User: What surface does this nanobody cover on its target, the FKBP-type PPIase domain of Dictyostelium discoideum FK506-binding protein 3?

Target: GDYISLKYVGKFEDGTVFDSSEIHGGFSFNFTIGERKVIPGLEIGTINICEGEKRSIKIPYQLAYGENGIENAIPPRTDIYFDLEVVSIE

Starting nanobody: QVQLVESGGGLVQAGGSLRLSCAASGSTSGLYNMGWYRQAPGKQRELVAAINTEGDTRYGDFVKGRFTISRGNAKNTVYLQMNSLSVEDTAVYYCAADIQLRLFLLRSYWGQGTQVTVSS

Predicted structure:
């Protein structure tokens, strides 16, 4: 697995932002593909992504936070959208 | 569930220095980023400095090398060394911590803030 650093904006279908890199000091978020430390939809949605690439993805709820969502953050059965900008890949 | 306690604020003359401290307690499992933000009366809260789990740092443009953020050995404590202070640095300084809730989702927690007042 590649080690990916990216900046993101997470949105609901109506455009409401539920999370973003900007909210957290502008740091990139880092993960290694295959270590299952992010939702499956993000691992799938970053397949073949390139350093410097900007990509927008839709993640159906089954590949995000599922039937139950996350209390006070992501409603049940809610598709989510990410705008991604890849800072680096190692 | 996470509490942040700031200390070290106060009154200082222009050109002086202060060191702020912040300790996180409670459910700190998943603690990711910590940082300092400030808000002056009538202005929006702005980033002063932040540090991630890997030690990378980011600073607001106005800092211009005058402030340094560092993280304690246990990673639950951050410090902000503020040098060459000017009247424009007068504000309430807030400690913030980002906790990873689950699989890519972060939530921010905030302290009550500590006043820094710089007199000319």
């Amino acid at each position: 697995g590649d080690y990916i650093s990216l900046k993101y904006v997470g949105k609901f279908e109506d455009g409401t932002v539920f999370d973003s890199s900007e909210i957290h000091g502008g740091f990139s978020f880092n993960f290694t593909i295959g270590e299952r430390k992010v939702i499956p939809g993000l691992e799938i949605g970053t397949i073949n992504i390139c350093e410097g690439e900007k990509r927008s993805i839709k993640i159906p709820y089954q590949l995000a936070y599922g039937e139950n969502g996350i209390e006070n953050a992501i409603p049940p059965r809610t598709d989510i959208y990410f705008d991604l900008e890849v800072v680096s890949i190692e | 569930q996470v509490q942040l306690v700031e200390s070290g604020g106060g009154l200082v003359q222009a050109g002086g220095s202060l060191r702020l401290s912040c300790a996180a307690s409670g459910s700190t499992s998943g603690l990711y980023n910590m940082g300092w933000y400030r808000q002056a009366p009538g202005k929006q809260r702005e980033l002063v400095a932040a540090i991630n789990t890997e030690g990378d740092t980011r600073y607001g443009d106005f800092v211009k090398g005058r402030f340094t953020i560092s993280r304690g050995n246990a990673k639950n404590t951050v410090y902000l060394q503020m040098n060459s202070l000017s009247v424009e640095d007068t504000a309430v300084y807030y400690c913030a911590a980002d906790i990873q809730l689950r699989l890519f989702l972060l939530r921010s927690y905030w302290g009550q803030g500590t006043q820094v007042t710089v007199s000319s």

Expert: It covers a hydrophobic pocket and the surrounding loops. With each chain numbered sequentially, not by an antibody scheme, the binder's CDR3 places F104 among target L6, Y8, F29, V38, L42 and F82. CDR1 and CDR2 meet the target loop running from H24 to F27. All structures and binding effects here, however plausible, are computed rather than measured.

User: What happens with L to T at position 106 and R to K at position 107?

Expert: Predicted binding is weaker. In the starting CDR3, L106 rests against target H24 and hydrogen-bonds through its backbone to target D19, while R107 only grazes the surface. The new design cannot be placed reliably, and neither substitution can be blamed alone.

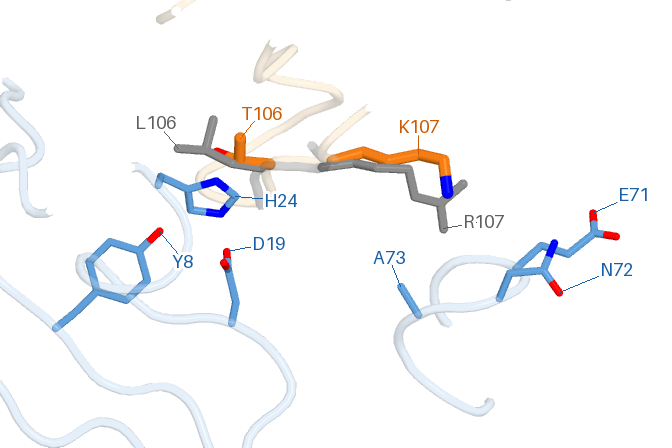
Binder L to T at position 106 and R to K at position 107, old side chains gray and new orange, with target D19, H24 and N72 in blue. Dashes in these pictures mark polar contacts in a single prediction; a bond that most other predictions lack is treated as absent in the text.

User: And A to V at position 50?

Expert: Predicted affinity is about the same. This CDR2 residue keeps its contact with target F27 and adds G25, while binder E54 loses its hydrogen bond to target N30. Valine seems tolerated without benefit, so the start remains the baseline.

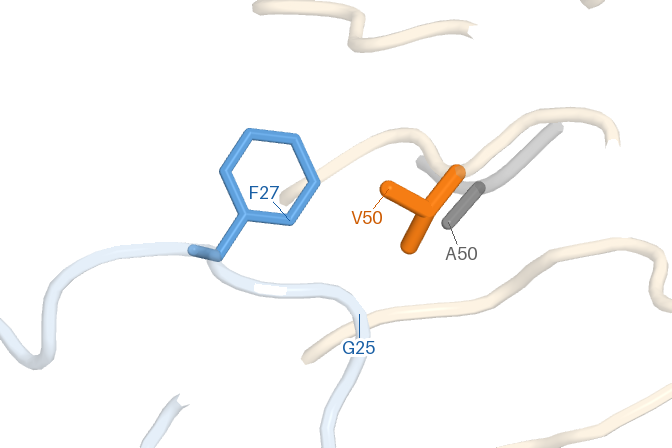
Binder A to V at position 50, with target G25 and F27.

User: What about N to D at position 33?

Expert: The design is predicted to bind worse. N33 in CDR1 hydrogen-bonds to the backbone of target H24 and lies against F27. Aspartate lacks the amide's hydrogen-bond donor, a possible cause, though there is no dependable structure to inspect.

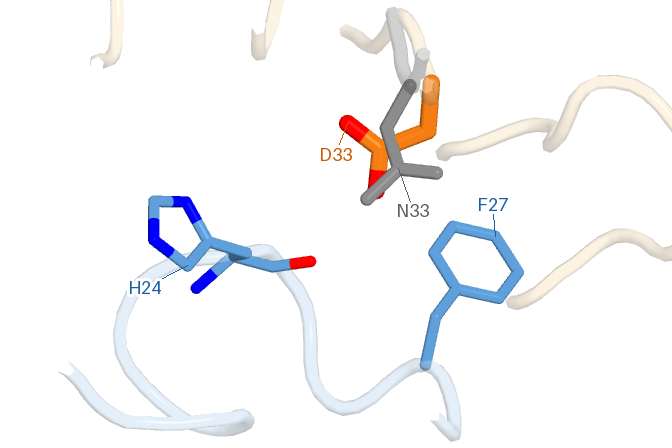
Binder N to D at position 33, with target H24 and F27.

User: How does S to R at position 108 fare?

Expert: Predicted affinity rises, and this becomes the baseline. In CDR3, serine's hydrogen bond to target H24 gives way to arginine packing against that residue. The longer side chain may cover enough surface to offset hydrogen bonds lost from binder E54 to target N30 and from binder R102 to target Y65.

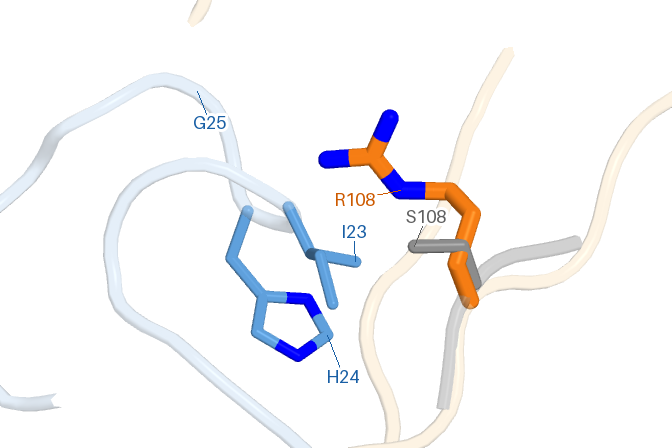
Binder S to R at position 108, with target I23, H24 and G25.

User: And Q to E at position 100?

Expert: The modelled interaction gets stronger, so E100 is kept. Both residues skim target F29, but glutamate also approaches K37, suggesting a charge attraction. Elsewhere in CDR3, the F104 backbone gains a hydrogen bond to target Y65, and R108 reaches target I23.

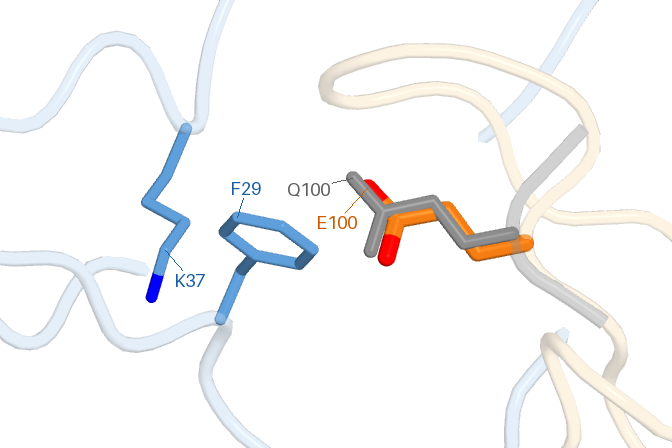
Binder Q to E at position 100, with target F29 and K37.

User: What does F to Y at position 104 do?

Expert: Predicted affinity falls. Tyrosine touches target F29, K37 and V38 but loses L6, Y8, L42, F82 and the backbone bond to Y65. Its hydroxyl probably suits the greasy pocket poorly, keeping the ring from settling in.

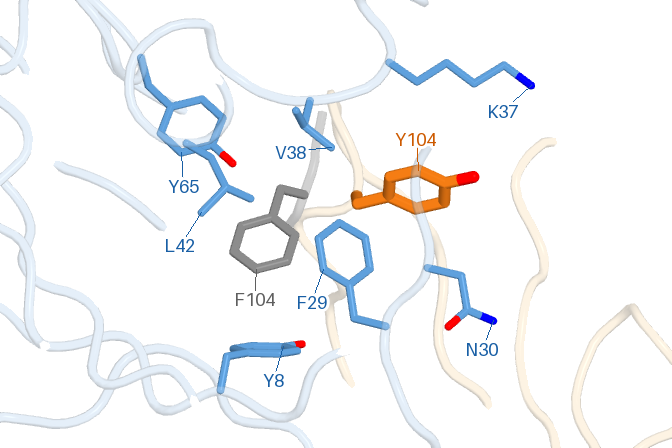
Binder F to Y at position 104, with target Y8, F29, K37, V38 and L42.

User: And Y to T at position 32?

Expert: Predicted binding is weaker. Y32 in CDR1 leans on target F29, whereas threonine makes no lasting contact, perhaps because it is too short.

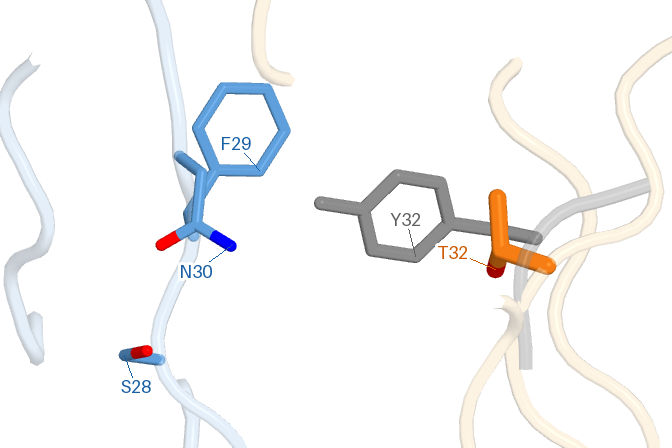
Binder Y to T at position 32, with target S28, F29 and N30.

User: What about L to Q at position 106 with R to E at position 107?

Expert: This design is predicted to bind worse. Q106 still contacts target H24 and D19 but loses the baseline's backbone bond to H24. E107 gives up arginine's hydrogen bond to the target N72 backbone. The charge reversal may matter, but the two effects cannot be separated.

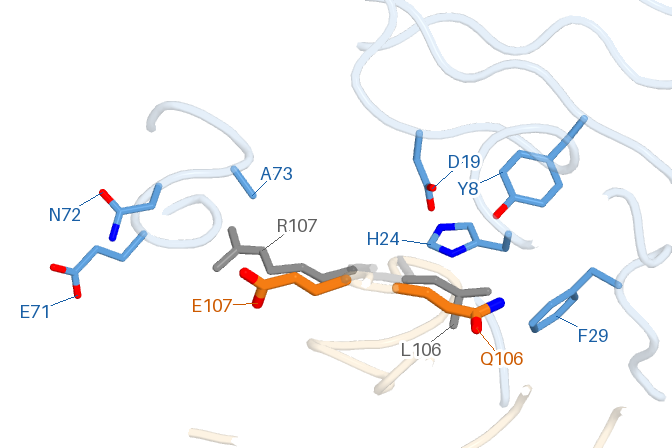
Binder L to Q at position 106 and R to E at position 107, with target D19, H24 and N72.

User: How about Y to H at position 32?

Expert: Predicted affinity is higher, and H32 enters the baseline. The smaller ring still lies against target F29, while binder L103 loses contact with target I39. These contacts do not explain the gain.

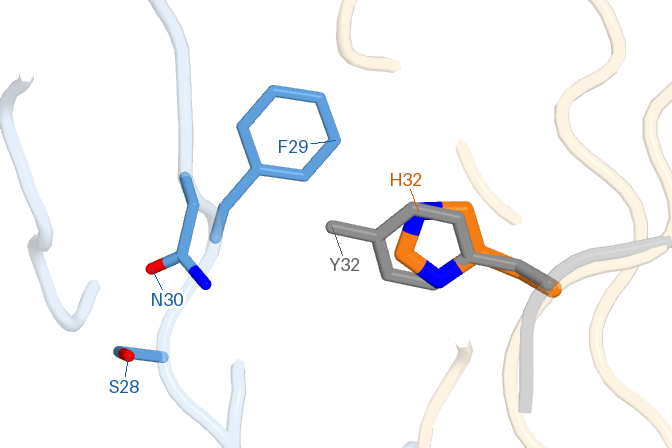
Binder Y to H at position 32, with target S28, F29 and N30.

User: And H to L at position 32 with L to I at position 101?

Expert: Predicted binding is stronger, and both substitutions are carried forward. L32 only brushes target F29, and I101 loses leucine's faint contact with target A73. Binder E100 now settles against F29, although some other CDR3 contacts disappear. The loop may be adjusting favorably, but neither substitution earns the credit alone.

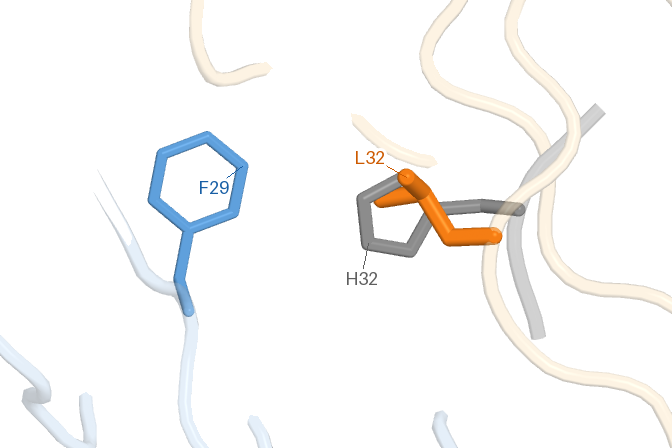
Binder H to L at position 32, with target F29.

User: What follows from R to F at position 108?

Expert: Predicted affinity falls sharply. R108 lies along target I23 and H24, while the phenylalanine design has no trustworthy placement. A rigid, nonpolar ring may suit this site less than either serine or arginine, both polar.

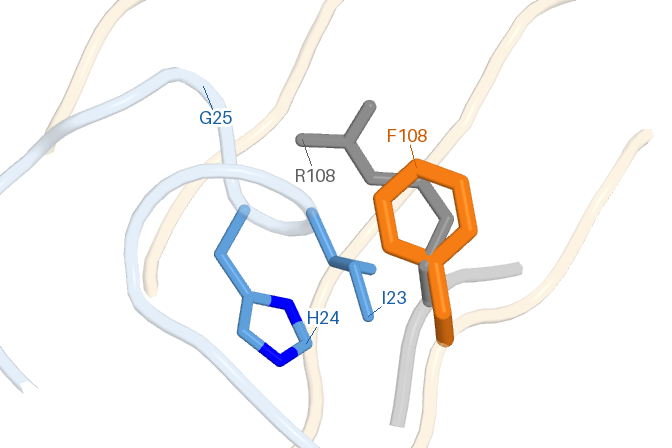
Binder R to F at position 108, with target I23, H24 and G25.

User: And L to G at position 103?

Expert: The modelled interaction gets much weaker. Leucine covers target K37 and V38. Glycine loses that packing, though it keeps the backbone bond to target Y65 and adds one to the I39 backbone. These bonds apparently cannot replace the hydrophobic side chain, and glycine may also loosen CDR3.

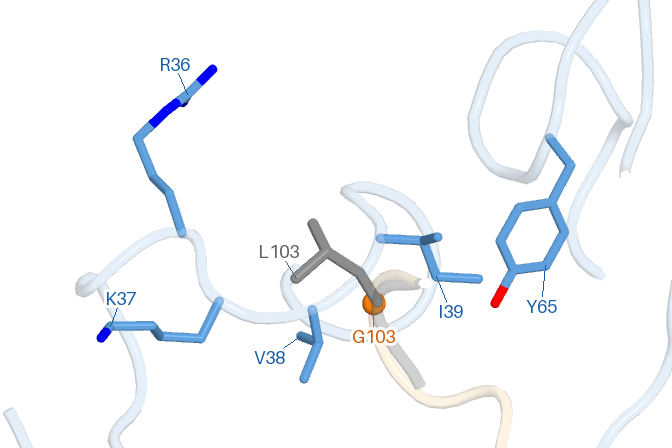
Binder L to G at position 103, with target K37, V38, I39 and Y65.

User: What does F to Y at position 104 do on the current baseline?

Expert: Predicted binding is far weaker. F104 fills the target pocket, whereas the tyrosine design finds no reliable binding position. This again fits a cost for burying a hydroxyl.

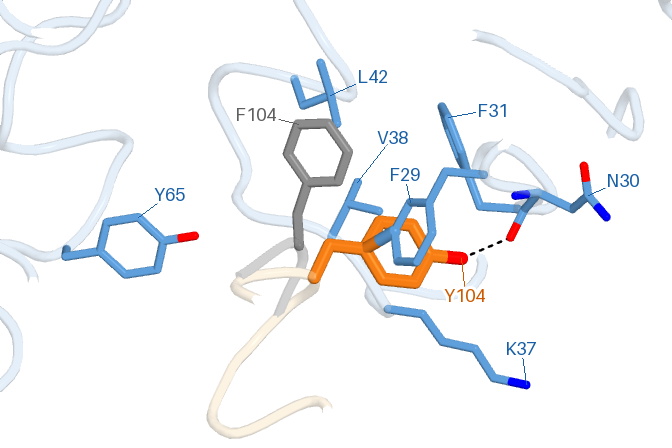
Binder F to Y at position 104, with target F29, V38, L42 and Y65.

User: How does R to A at position 107 fare?

Expert: Predicted affinity is lower. Either residue only grazes target H24, and binder L105 even gains contact with target D19, so the contacts leave the loss unexplained.

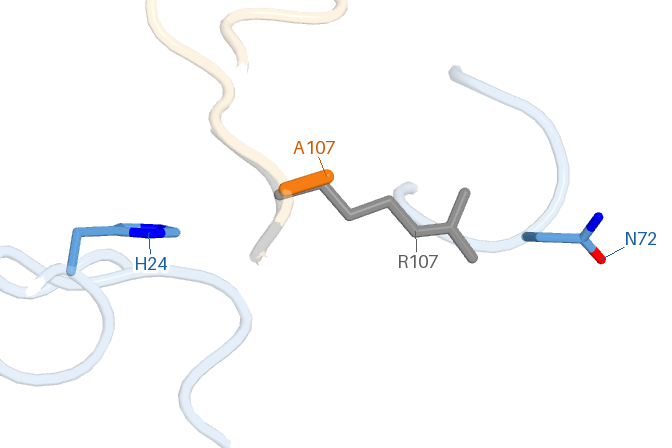
Binder R to A at position 107, with target H24 and N72.

User: And N to D at position 33 on this baseline?

Expert: The design is predicted to bind much worse. Aspartate stays against target F27 but loses the hydrogen bond to the H24 backbone. Since the side chains are similar in shape, the missing donor or added charge is the likely cause.

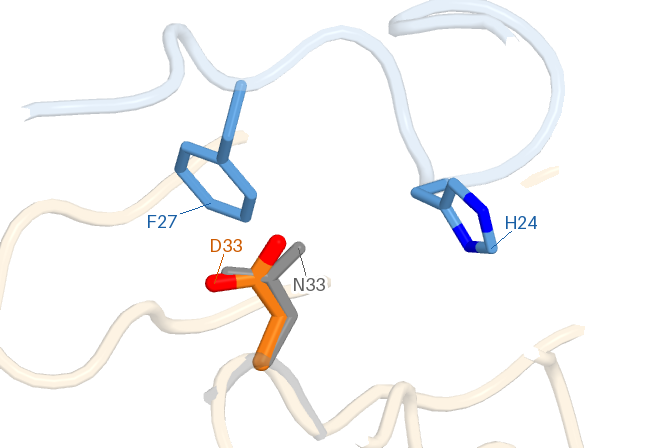
Binder N to D at position 33, with target H24 and F27.

User: What about F to I at position 104?

Expert: Predicted affinity is far lower. Isoleucine retains target Y8, F29, V38 and L42 but loses L6, F82 and the backbone bond to Y65. Hydrophobicity alone seems insufficient without the ring's reach.

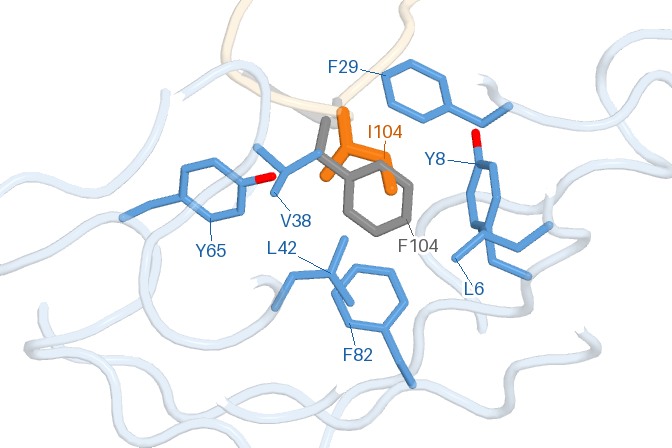
Binder F to I at position 104, with target L6, Y8, F29, V38, L42 and F82.

User: And R to Y at position 107?

Expert: Predicted binding is much weaker. Tyrosine, like arginine, hardly meets target H24. Binder F104 loses its backbone bond to target Y65, while binder R102 gains contact there. An indirect shift in CDR3 is possible, but the contacts do not explain so large a drop.

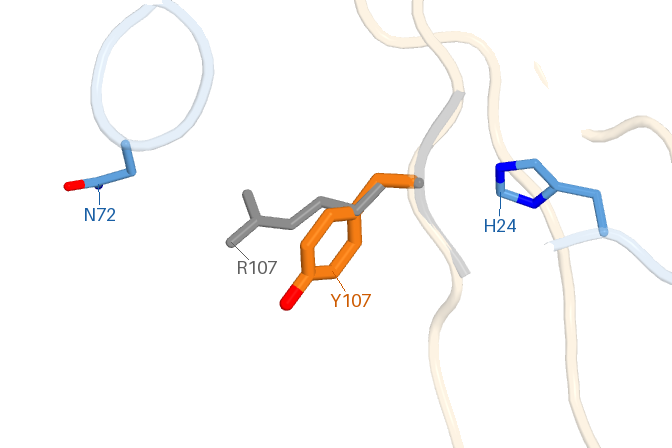
Binder R to Y at position 107, with target H24 and N72.

User: Which design comes out best overall?

Expert: The one combining Y to L at position 32, Q to E at position 100, L to I at position 101 and S to R at position 108. Its predicted affinity is far higher than the start's, and its interface is modelled with confidence.

Final nanobody: QVQLVESGGGLVQAGGSLRLSCAASGSTSGLLNMGWYRQAPGKQRELVAAINTEGDTRYGDFVKGRFTISRGNAKNTVYLQMNSLSVEDTAVYYCAADIEIRLFLLRRYWGQGTQVTVSS

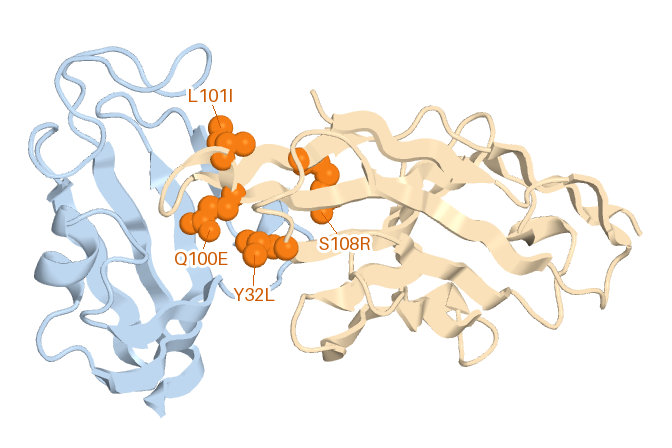
The whole final complex, target pale blue and binder pale orange, with side chains that differ from the start as orange spheres.

User: What does this target want from a binder?

Expert: The predictions favor a hydrophobic CDR3 tip, with phenylalanine at 104 reaching deep into the pocket and leucine at 103 covering target K37 and V38. Around target H24, they favor asparagine's amide at binder position 33 and a long, polar arginine at 108. They also prefer glutamate at 100, near target F29 and K37, and arginine at 107 despite its sparse contacts. At binder position 32, histidine outranks tyrosine, and leucine ranks higher still when paired with I101.

Binder E54, R58, D98 and the L106 backbone supply hydrogen bonds, and L105 meets target F18, I70 and I74, but no design isolates their contributions.

The predictions argue against tyrosine or isoleucine at 104, glycine at 103, aspartate at 33, threonine at 32, phenylalanine at 108, and alanine or tyrosine at 107.